An isoleucine on one strand of the target, the preprotein translocase subunit SecB from Clostridia, stands out at this site: it lies where a hydrophobic patch of sheet meets an acidic loop. A 94-residue minibinder approaches it with its third and fourth helices.

Target sequence: MDSKKVLADFQLAGNRVSNFSIETKSLDTRSNTVDLNYDIDYNILEIIEDEERYVGLLEFIIIVKAKIKNSILFKINLKMEGIFIGNPKKLTLEHFEDMLELNGIATLSHLSRSYIISVSSLSGLNPPVKLPMINVHKLRELKDKKNEK

Starting binder: SEEERRKRRELRELFQEMMRAIQEAEEAGEFDGHEPGTGEMLREYGAEIFEAMLDAASTGMLNPDMDVLREFMRLLKHFPRIRHIFNKMIAVLQ

This is the structural model for those sequences.
Amino acid sequence: MDSKKVLADFQLAGNRVSNFSIETKSLDTRSNTVDLNYDIDYNILEIIEDEERYVGLLEFIIIVKAKIKNSILFKINLKMEGIFIGNPKKLTLEHFEDMLELNGIATLSHLSRSYIISVSSLSGLNPPVKLPMINVHKLRELKDKKNEK
Amino acid sequence: SEEERRKRRELRELFQEMMRAIQEAEEAGEFDGHEPGTGEMLREYGAEIFEAMLDAASTGMLNPDMDVLREFMRLLKHFPRIRHIFNKMIAVLQ
């Protein structure tokens, strides 16, 4: 099955920002290197299933900090929640769970990127803050190692 | 629109079916081994999520209180008949 067929059997039903904050400071950025740091996590909050549908709840958490030397230029905290639906006639439960951690996280990260661009621009940051592309496979690997402890 | 009205009609019918299933489960004592107030929680949370589903028939986005949905789904794990009706409601929104 190619990836397009799998995406058709896995859908975002809805999303919301459940937590958001932004702090900005007026600092002189001339002649200084801005140091950006991203702290990213996620959780599968709940899954239910039967022969009709899989339903999964997912949260994506990101903190963005920008520093100049010892000072924070800006800090953004965002939690994006999503509701995902799978088709049990096309997916096993294990495959749906896999898709939550890959396709689901990729989806929430794209939505979060768009949200952060908008709010950072409205908050006077120039250029607006744009999240880099996230390697969701690597993120899951790191999450799995953390959970093995 | 006609599609929107059809979805709302189907959702109302399924919601009534779900409320009946909850009542029948309670009368049959199916909640007796579970947290106190399970029947009340299923009815209250189910009603709140149903309202969000009616809105989603218009907006295309299911946006309930996520804490309510999370707790409702946790409870549904124990009650296959009620869970199945809920998942049919989800299918209407697709």

That residue is the target's Ile48, and the loop runs from Asp50 to Arg53. All structures and binding effects here come from computation, not measurement. Every mutation is in the binder, and each candidate is built on the best design so far.

## Candidate 1

In p.Met73Tyr + p.His84Arg + p.Asn87Tyr, the outgoing methionine lies against the target's Ile48, Val55 and Leu57, while the histidine and asparagine hydrogen-bond to its Asp50. The predicted effect on affinity is severely detrimental. The binder has no reliable placement, so I can only suspect that the larger side chains crowd the interface.

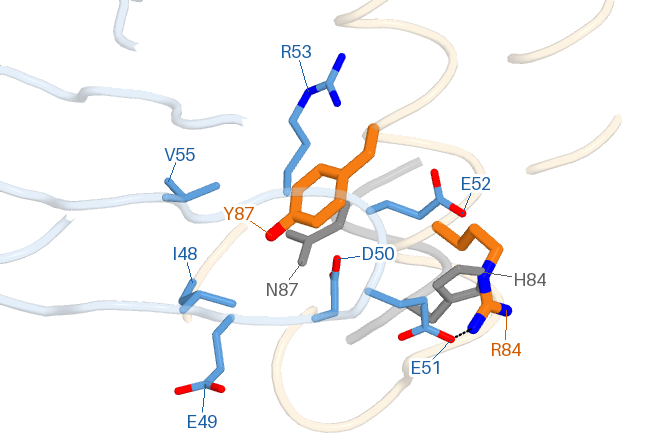
Close-up of p.Asn87Tyr + p.His84Arg, with old side chains in gray, new ones in orange and target residues, including Asp50 and Arg53, in blue. The close-ups each come from a single predicted structure, whose polar contacts are dashed; the discussion ignores those that don't recur across predictions.

## Candidate 2

Next, p.Asp65Glu + p.Met73Glu + p.Arg83Ile changes a loop aspartate with no steady partner, the same methionine, and an arginine that rests on target Ile48 and hydrogen-bonds to the backbone of target Glu49. This variant is predicted to be a far weaker binder. Its position is uncertain, but burying a carboxylate on a hydrophobic patch would plausibly be costly.

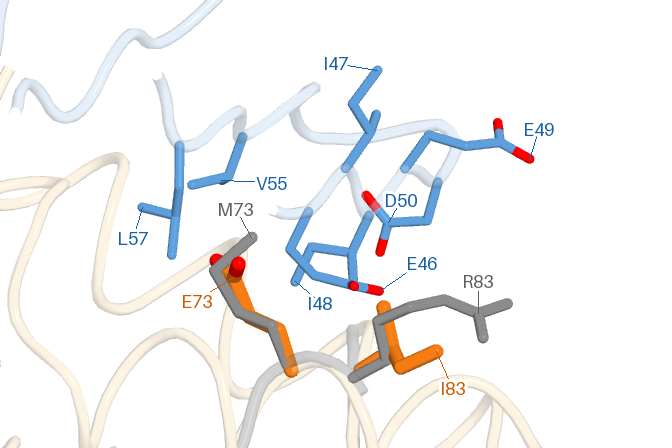
Mutations p.Met73Glu + p.Arg83Ile, laid onto the earlier pose, near target Ile48, Glu49 and Val55.

## Candidate 3

With p.Pro64Ile + p.Gln94Glu, we replace a loop proline touching target Ile83 and the terminal glutamine, which hydrogen-bonds to target Arg53. The predicted direction for binding is downward. Glu94 forms a salt bridge with that arginine, but Ile64 only grazes the target's Arg16 and Ile83, and binder Met73 loses touch with target Ile47. The charge pair may not repay the looser packing.

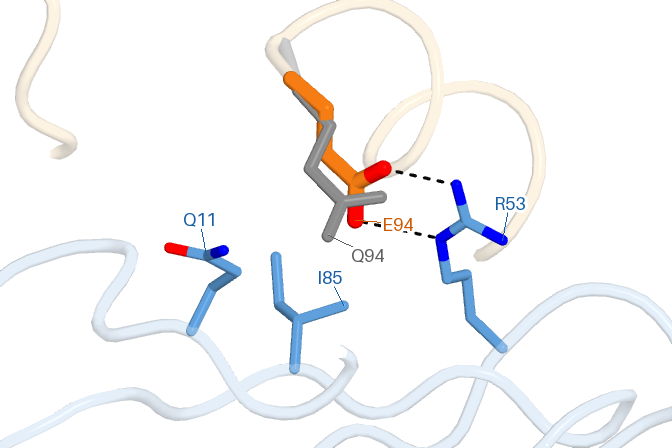
Mutation p.Gln94Glu beside target Gln11, Arg53 and Ile85.

## Candidate 4

The residues replaced in p.Met73His + p.Arg83Lys + p.Phe86Leu all converge on target Ile48. My read of the prediction: probably a large loss in affinity. No dependable complex emerges. Shorter or more polar side chains may cover that isoleucine poorly, though I cannot separate their effects.

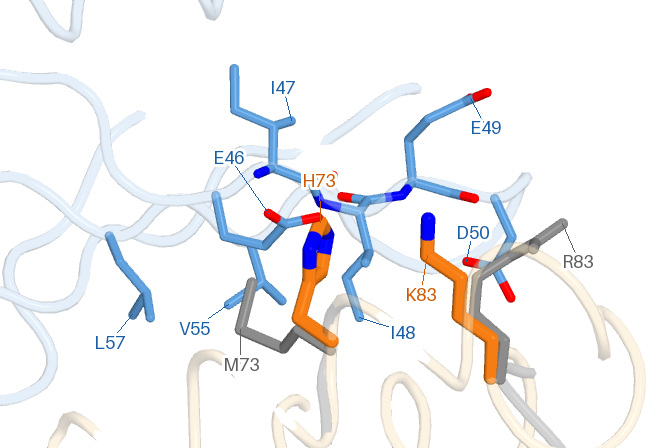
Mutations p.Met73His + p.Arg83Lys, superimposed on the earlier pose, around target Ile48, Glu49 and Leu57.

## Candidate 5

In p.Leu62Lys + p.Arg70Ala, the original loop leucine pairs backbone to backbone with target Ala13 and touches target Ile83; the helix 3 arginine lies over the target's Leu45 and Leu57. Computed affinity turns out much lower, and the binding geometry is unresolved. Lysine could keep a backbone bond, so lost side-chain packing seems the likelier cause.

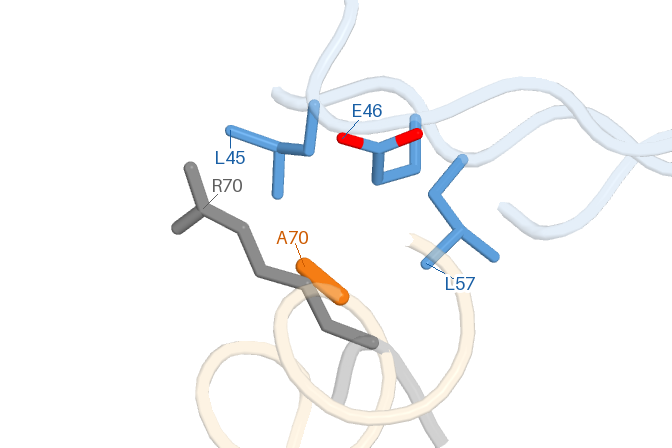
Mutation p.Arg70Ala with target Leu45, Glu46 and Leu57.

## Candidate 6

The pair p.Leu76Phe + p.Gln94Arg alters a helix 3 leucine that brushes target Ile48 and the glutamine bonded to target Arg53. Against the best design so far, it ranks far lower for predicted binding. The model offers no trustworthy contacts. The new arginine might repel the target's, or the phenyl ring might lack room.

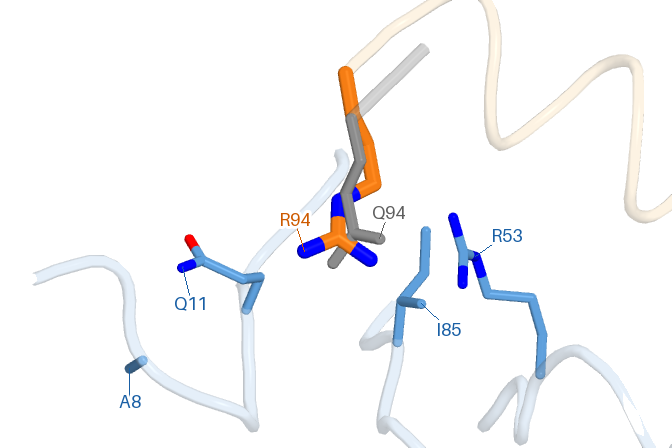
Mutation p.Gln94Arg near target Gln11, Arg53 and Ile85.

## Candidate 7

Both mutations in p.Arg70Gln + p.Arg83Tyr replace arginines, the first lying on target Leu45 and Leu57, the second reaching target Ile48 and Glu49. The expected effect on affinity is strongly detrimental, with no settled binding mode. Removing positive charge beside such an acidic stretch of target is one plausible reason.

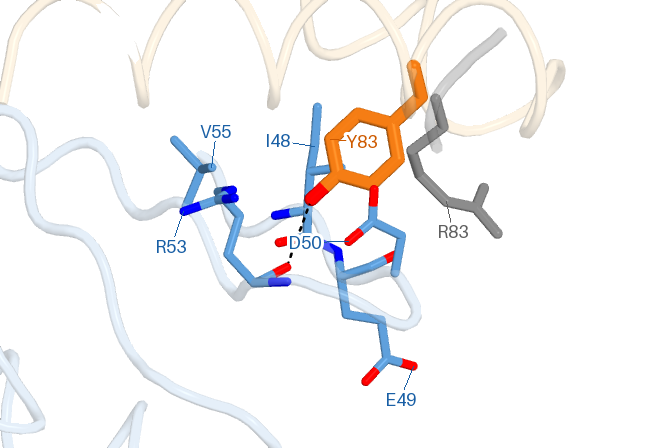
Mutation p.Arg83Tyr among target Ile48, Glu49, Asp50 and Arg53.

## Candidate 8

In p.Arg74Gly + p.Phe86Leu, the arginine only skims target Glu46, whereas the phenylalanine sits against target Ile48. The variant is modelled as a much weaker binder and cannot be placed with confidence. Glycine may destabilize helix 3, and leucine may not fill the space the ring leaves.

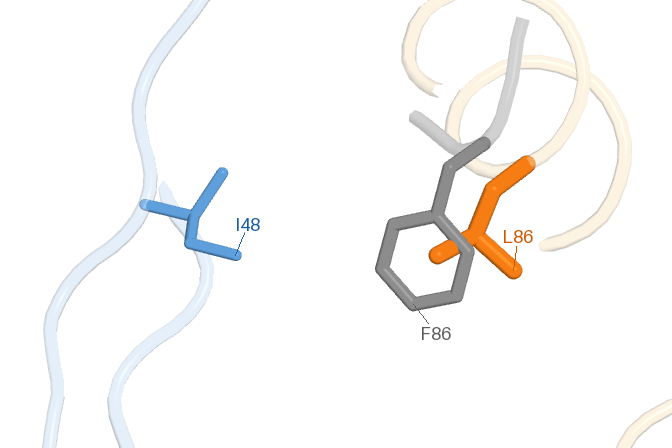
Mutation p.Phe86Leu next to target Ile48.

## Candidate 9

Here p.Arg83Tyr + p.Ala91Tyr puts rings into helix 4, replacing the arginine bonded to the backbone of target Glu49 and an alanine against target Arg53. Predicted binding heads sharply downward. Without a credible pose, I can only infer that tyrosine fails to reproduce the arginine's bond or overfills the alanine's place.

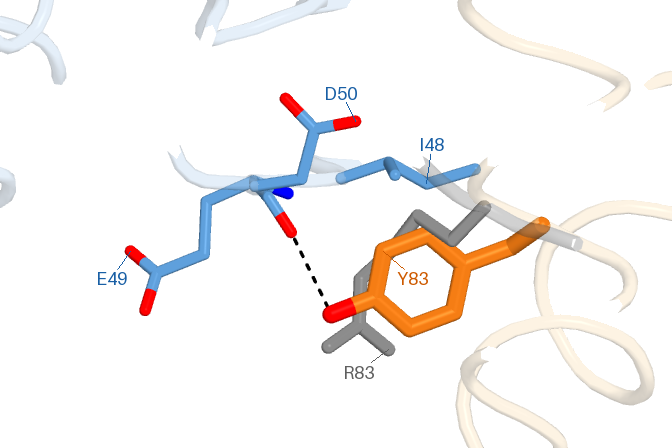
Mutation p.Arg83Tyr facing target Ile48, Glu49 and Asp50.

## Candidate 10

The loop mutations p.Asp32Glu + p.Met61Thr change an aspartate with no lasting target contact and a methionine that lightly touches the target's Ala13, Gly14 and Asn15. I read the prediction as a probable gain in affinity. Thr61 keeps the same light touch and Glu32 still has no steady partner, so the contacts do not explain it. Both mutations carry forward.

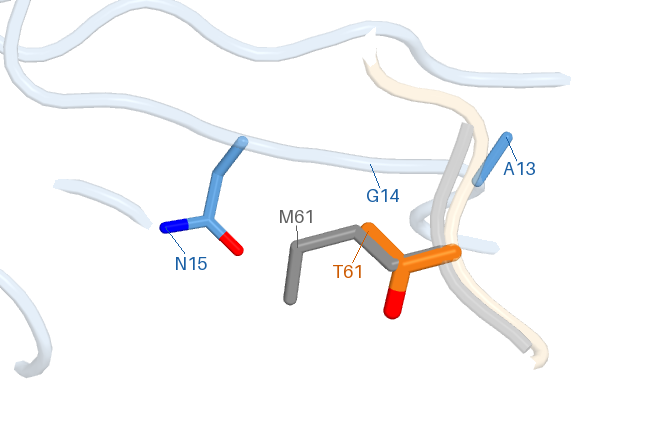
Mutation p.Met61Thr alongside target Ala13, Gly14 and Asn15.

## Candidate 11

Back on helix 4, p.Arg83Asn + p.Phe86Leu + p.Ala91Lys replaces the arginine and phenylalanine on target Ile48 and the alanine by target Arg53. Predicted affinity comes out far lower, and the interface is undefined. The shorter residues may uncover the isoleucine, while lysine would bring like charges together.

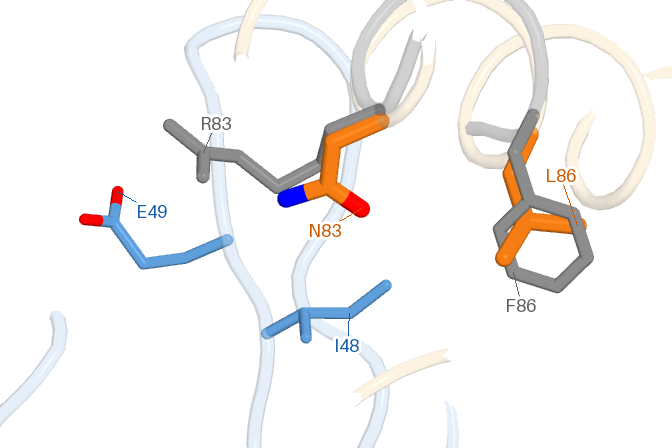
Mutations p.Arg83Asn + p.Phe86Leu, laid onto the earlier pose, by target Ile48 and Glu49.

## Candidate 12

In p.Thr61Gly + p.Met66Ile, the threonine skims the target's Ala13 to Asn15, and the helix 3 methionine meets its Leu57, Glu81 and Ile83. Benchmarked against the best design so far, this ranks much lower for computed binding. Ile66 keeps those partners and adds target Arg16, while Gly61 grazes only target Ala13. Such modest shifts hardly explain the drop; a floppier loop or a β-branched residue in the helix may contribute.

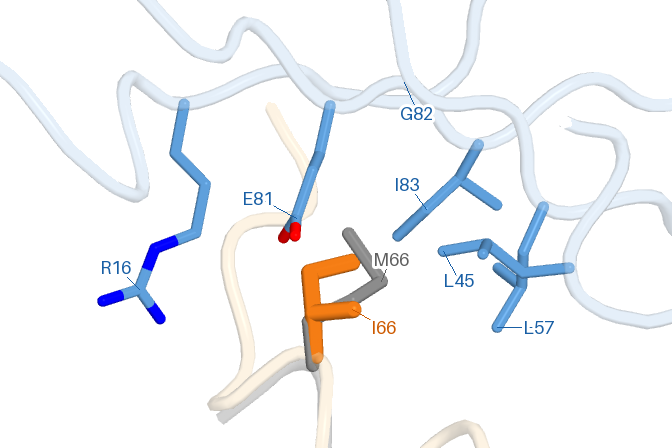
Mutation p.Met66Ile amid target Arg16, Leu57, Glu81 and Ile83.

## Candidate 13

The set p.Thr61Met + p.Pro64Val + p.Asn87Leu changes that same threonine, the proline on target Ile83, and the asparagine hydrogen-bonded to the target's Asp50 and Arg53 backbone. The predicted effect on affinity is strongly beneficial, and all three carry forward.

Leu87 gives up the hydrogen bonds but nestles against the target's loop and reaches its Ile48, Glu49 and Val55. Met61 and Val64 make only glancing contacts, and binder Met66 loses target Ile83. My inference is that leucine extends the hydrophobic interface while sparing the cost of desolvating an amide, although no variant isolates it.

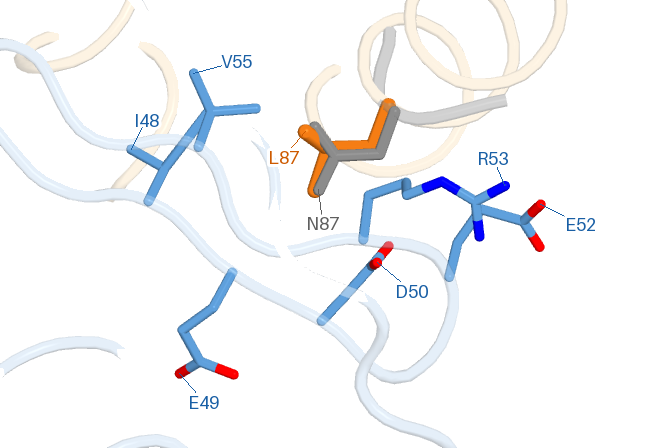
Mutation p.Asn87Leu with target Ile48, Asp50, Arg53 and Val55.

## Candidate 14

With p.Met73Tyr + p.His84Asn + p.Ala91Tyr, we exchange the methionine spanning the target's sheet, the histidine bonded to its Asp50 and the alanine against its Arg53. This variant is expected to be a far weaker binder. No convincing arrangement is found, perhaps because the tyrosines hold the helices off the surface.

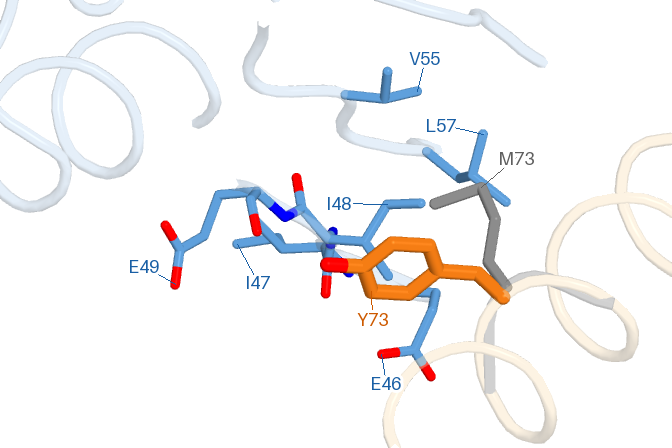
Mutation p.Met73Tyr, placed on the earlier pose, over target Ile48, Val55 and Leu57.

## Candidate 15

In p.Leu69Val + p.Leu87Tyr, the first leucine bridges target Leu57 and Ile83, and the second sits between the target's loop and its Ile48 and Val55. The computed direction for binding is steeply downward, leaving no reliable contacts to inspect. Valine may fall short of the sheet, and tyrosine may be too bulky at 87, consistent with candidate 1.

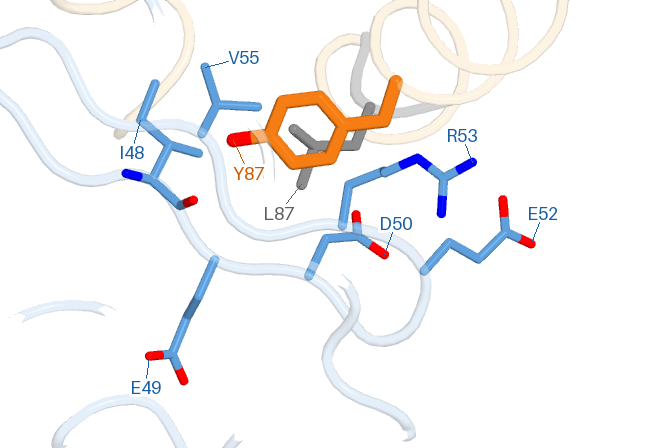
Mutation p.Leu87Tyr beside target Ile48, Asp50, Arg53 and Val55.

## Candidate 16

The pair p.Met73Gln + p.Lys88Arg changes the methionine over target Val55 and Leu57 and a lysine resting against target Glu52. My read of the model: probably a major loss in affinity. The pose is uncertain. Since arginine preserves the charge, I suspect the glutamine, which is close to methionine in size but polar.

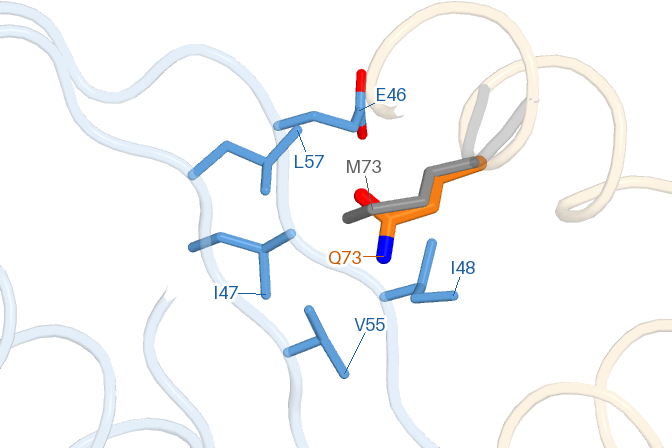
Mutation p.Met73Gln, overlaid on the earlier pose, near target Ile48, Val55 and Leu57.

## Candidate 17

In p.Val64Ala + p.Arg70Gln + p.Arg83Tyr, the valine brushes the target's Arg16 and Ile83, and the arginines hydrogen-bond to its backbone at Leu45 and Glu49, respectively. Modelled affinity turns out far lower, with no clear placement. This echoes candidate 7 and suggests that at least one of the arginines matters.

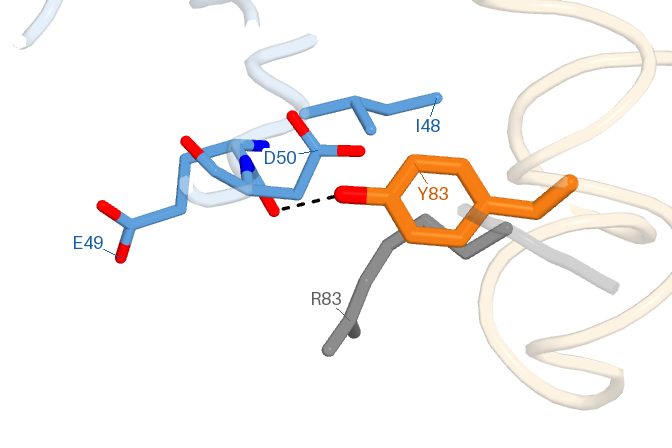
Mutation p.Arg83Tyr by target Ile48, Glu49 and Asp50.

## What the target wants

The best design overall is candidate 13, predicted to bind far better than the start. Its net changes are p.Asp32Glu + p.Pro64Val + p.Asn87Leu, position 61 having returned to methionine.

Final sequence: SEEERRKRRELRELFQEMMRAIQEAEEAGEFEGHEPGTGEMLREYGAEIFEAMLDAASTGMLNVDMDVLREFMRLLKHFPRIRHIFLKMIAVLQ

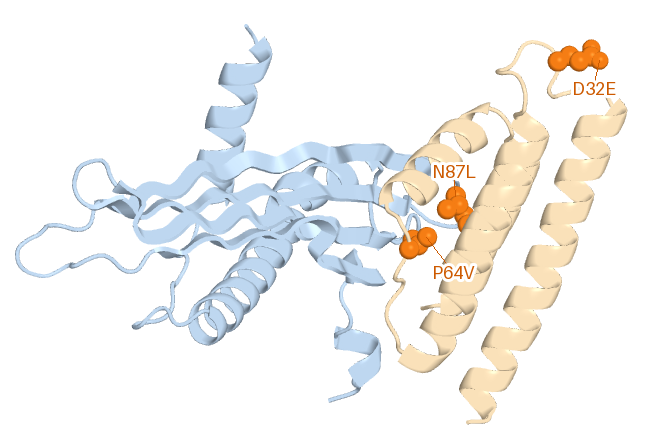
The whole final complex, with the target in pale blue, the binder in pale orange and side chains that differ from the start as orange spheres.

The predictions favor closely fitted nonpolar cover over the target's Ile48, Val55, Leu57, Ile83 and Ile85. On the binder, that means a flexible methionine at 73, leucines at 62, 69 and 87, phenylalanine at 86 and isoleucine at 90, with Met66 alongside and a small alanine at 91.

Around this core they favor polar anchors. Binder Leu62 pairs with the backbone of target Ala13, and binder Arg70 and Arg83 each combine packing with a bond to the target's backbone. The binder's Lys77, His84 and Gln94 meet the target's Glu46, Asp50 and Arg53, respectively.

They disfavor binders with polar or aromatic residues at 73, tyrosine at 87 or 91, leucine at 86, or either anchoring arginine replaced. Because every candidate combines mutations, these preferences are inferences, best supported at 73 and 83, where varied replacements all accompany large predicted losses.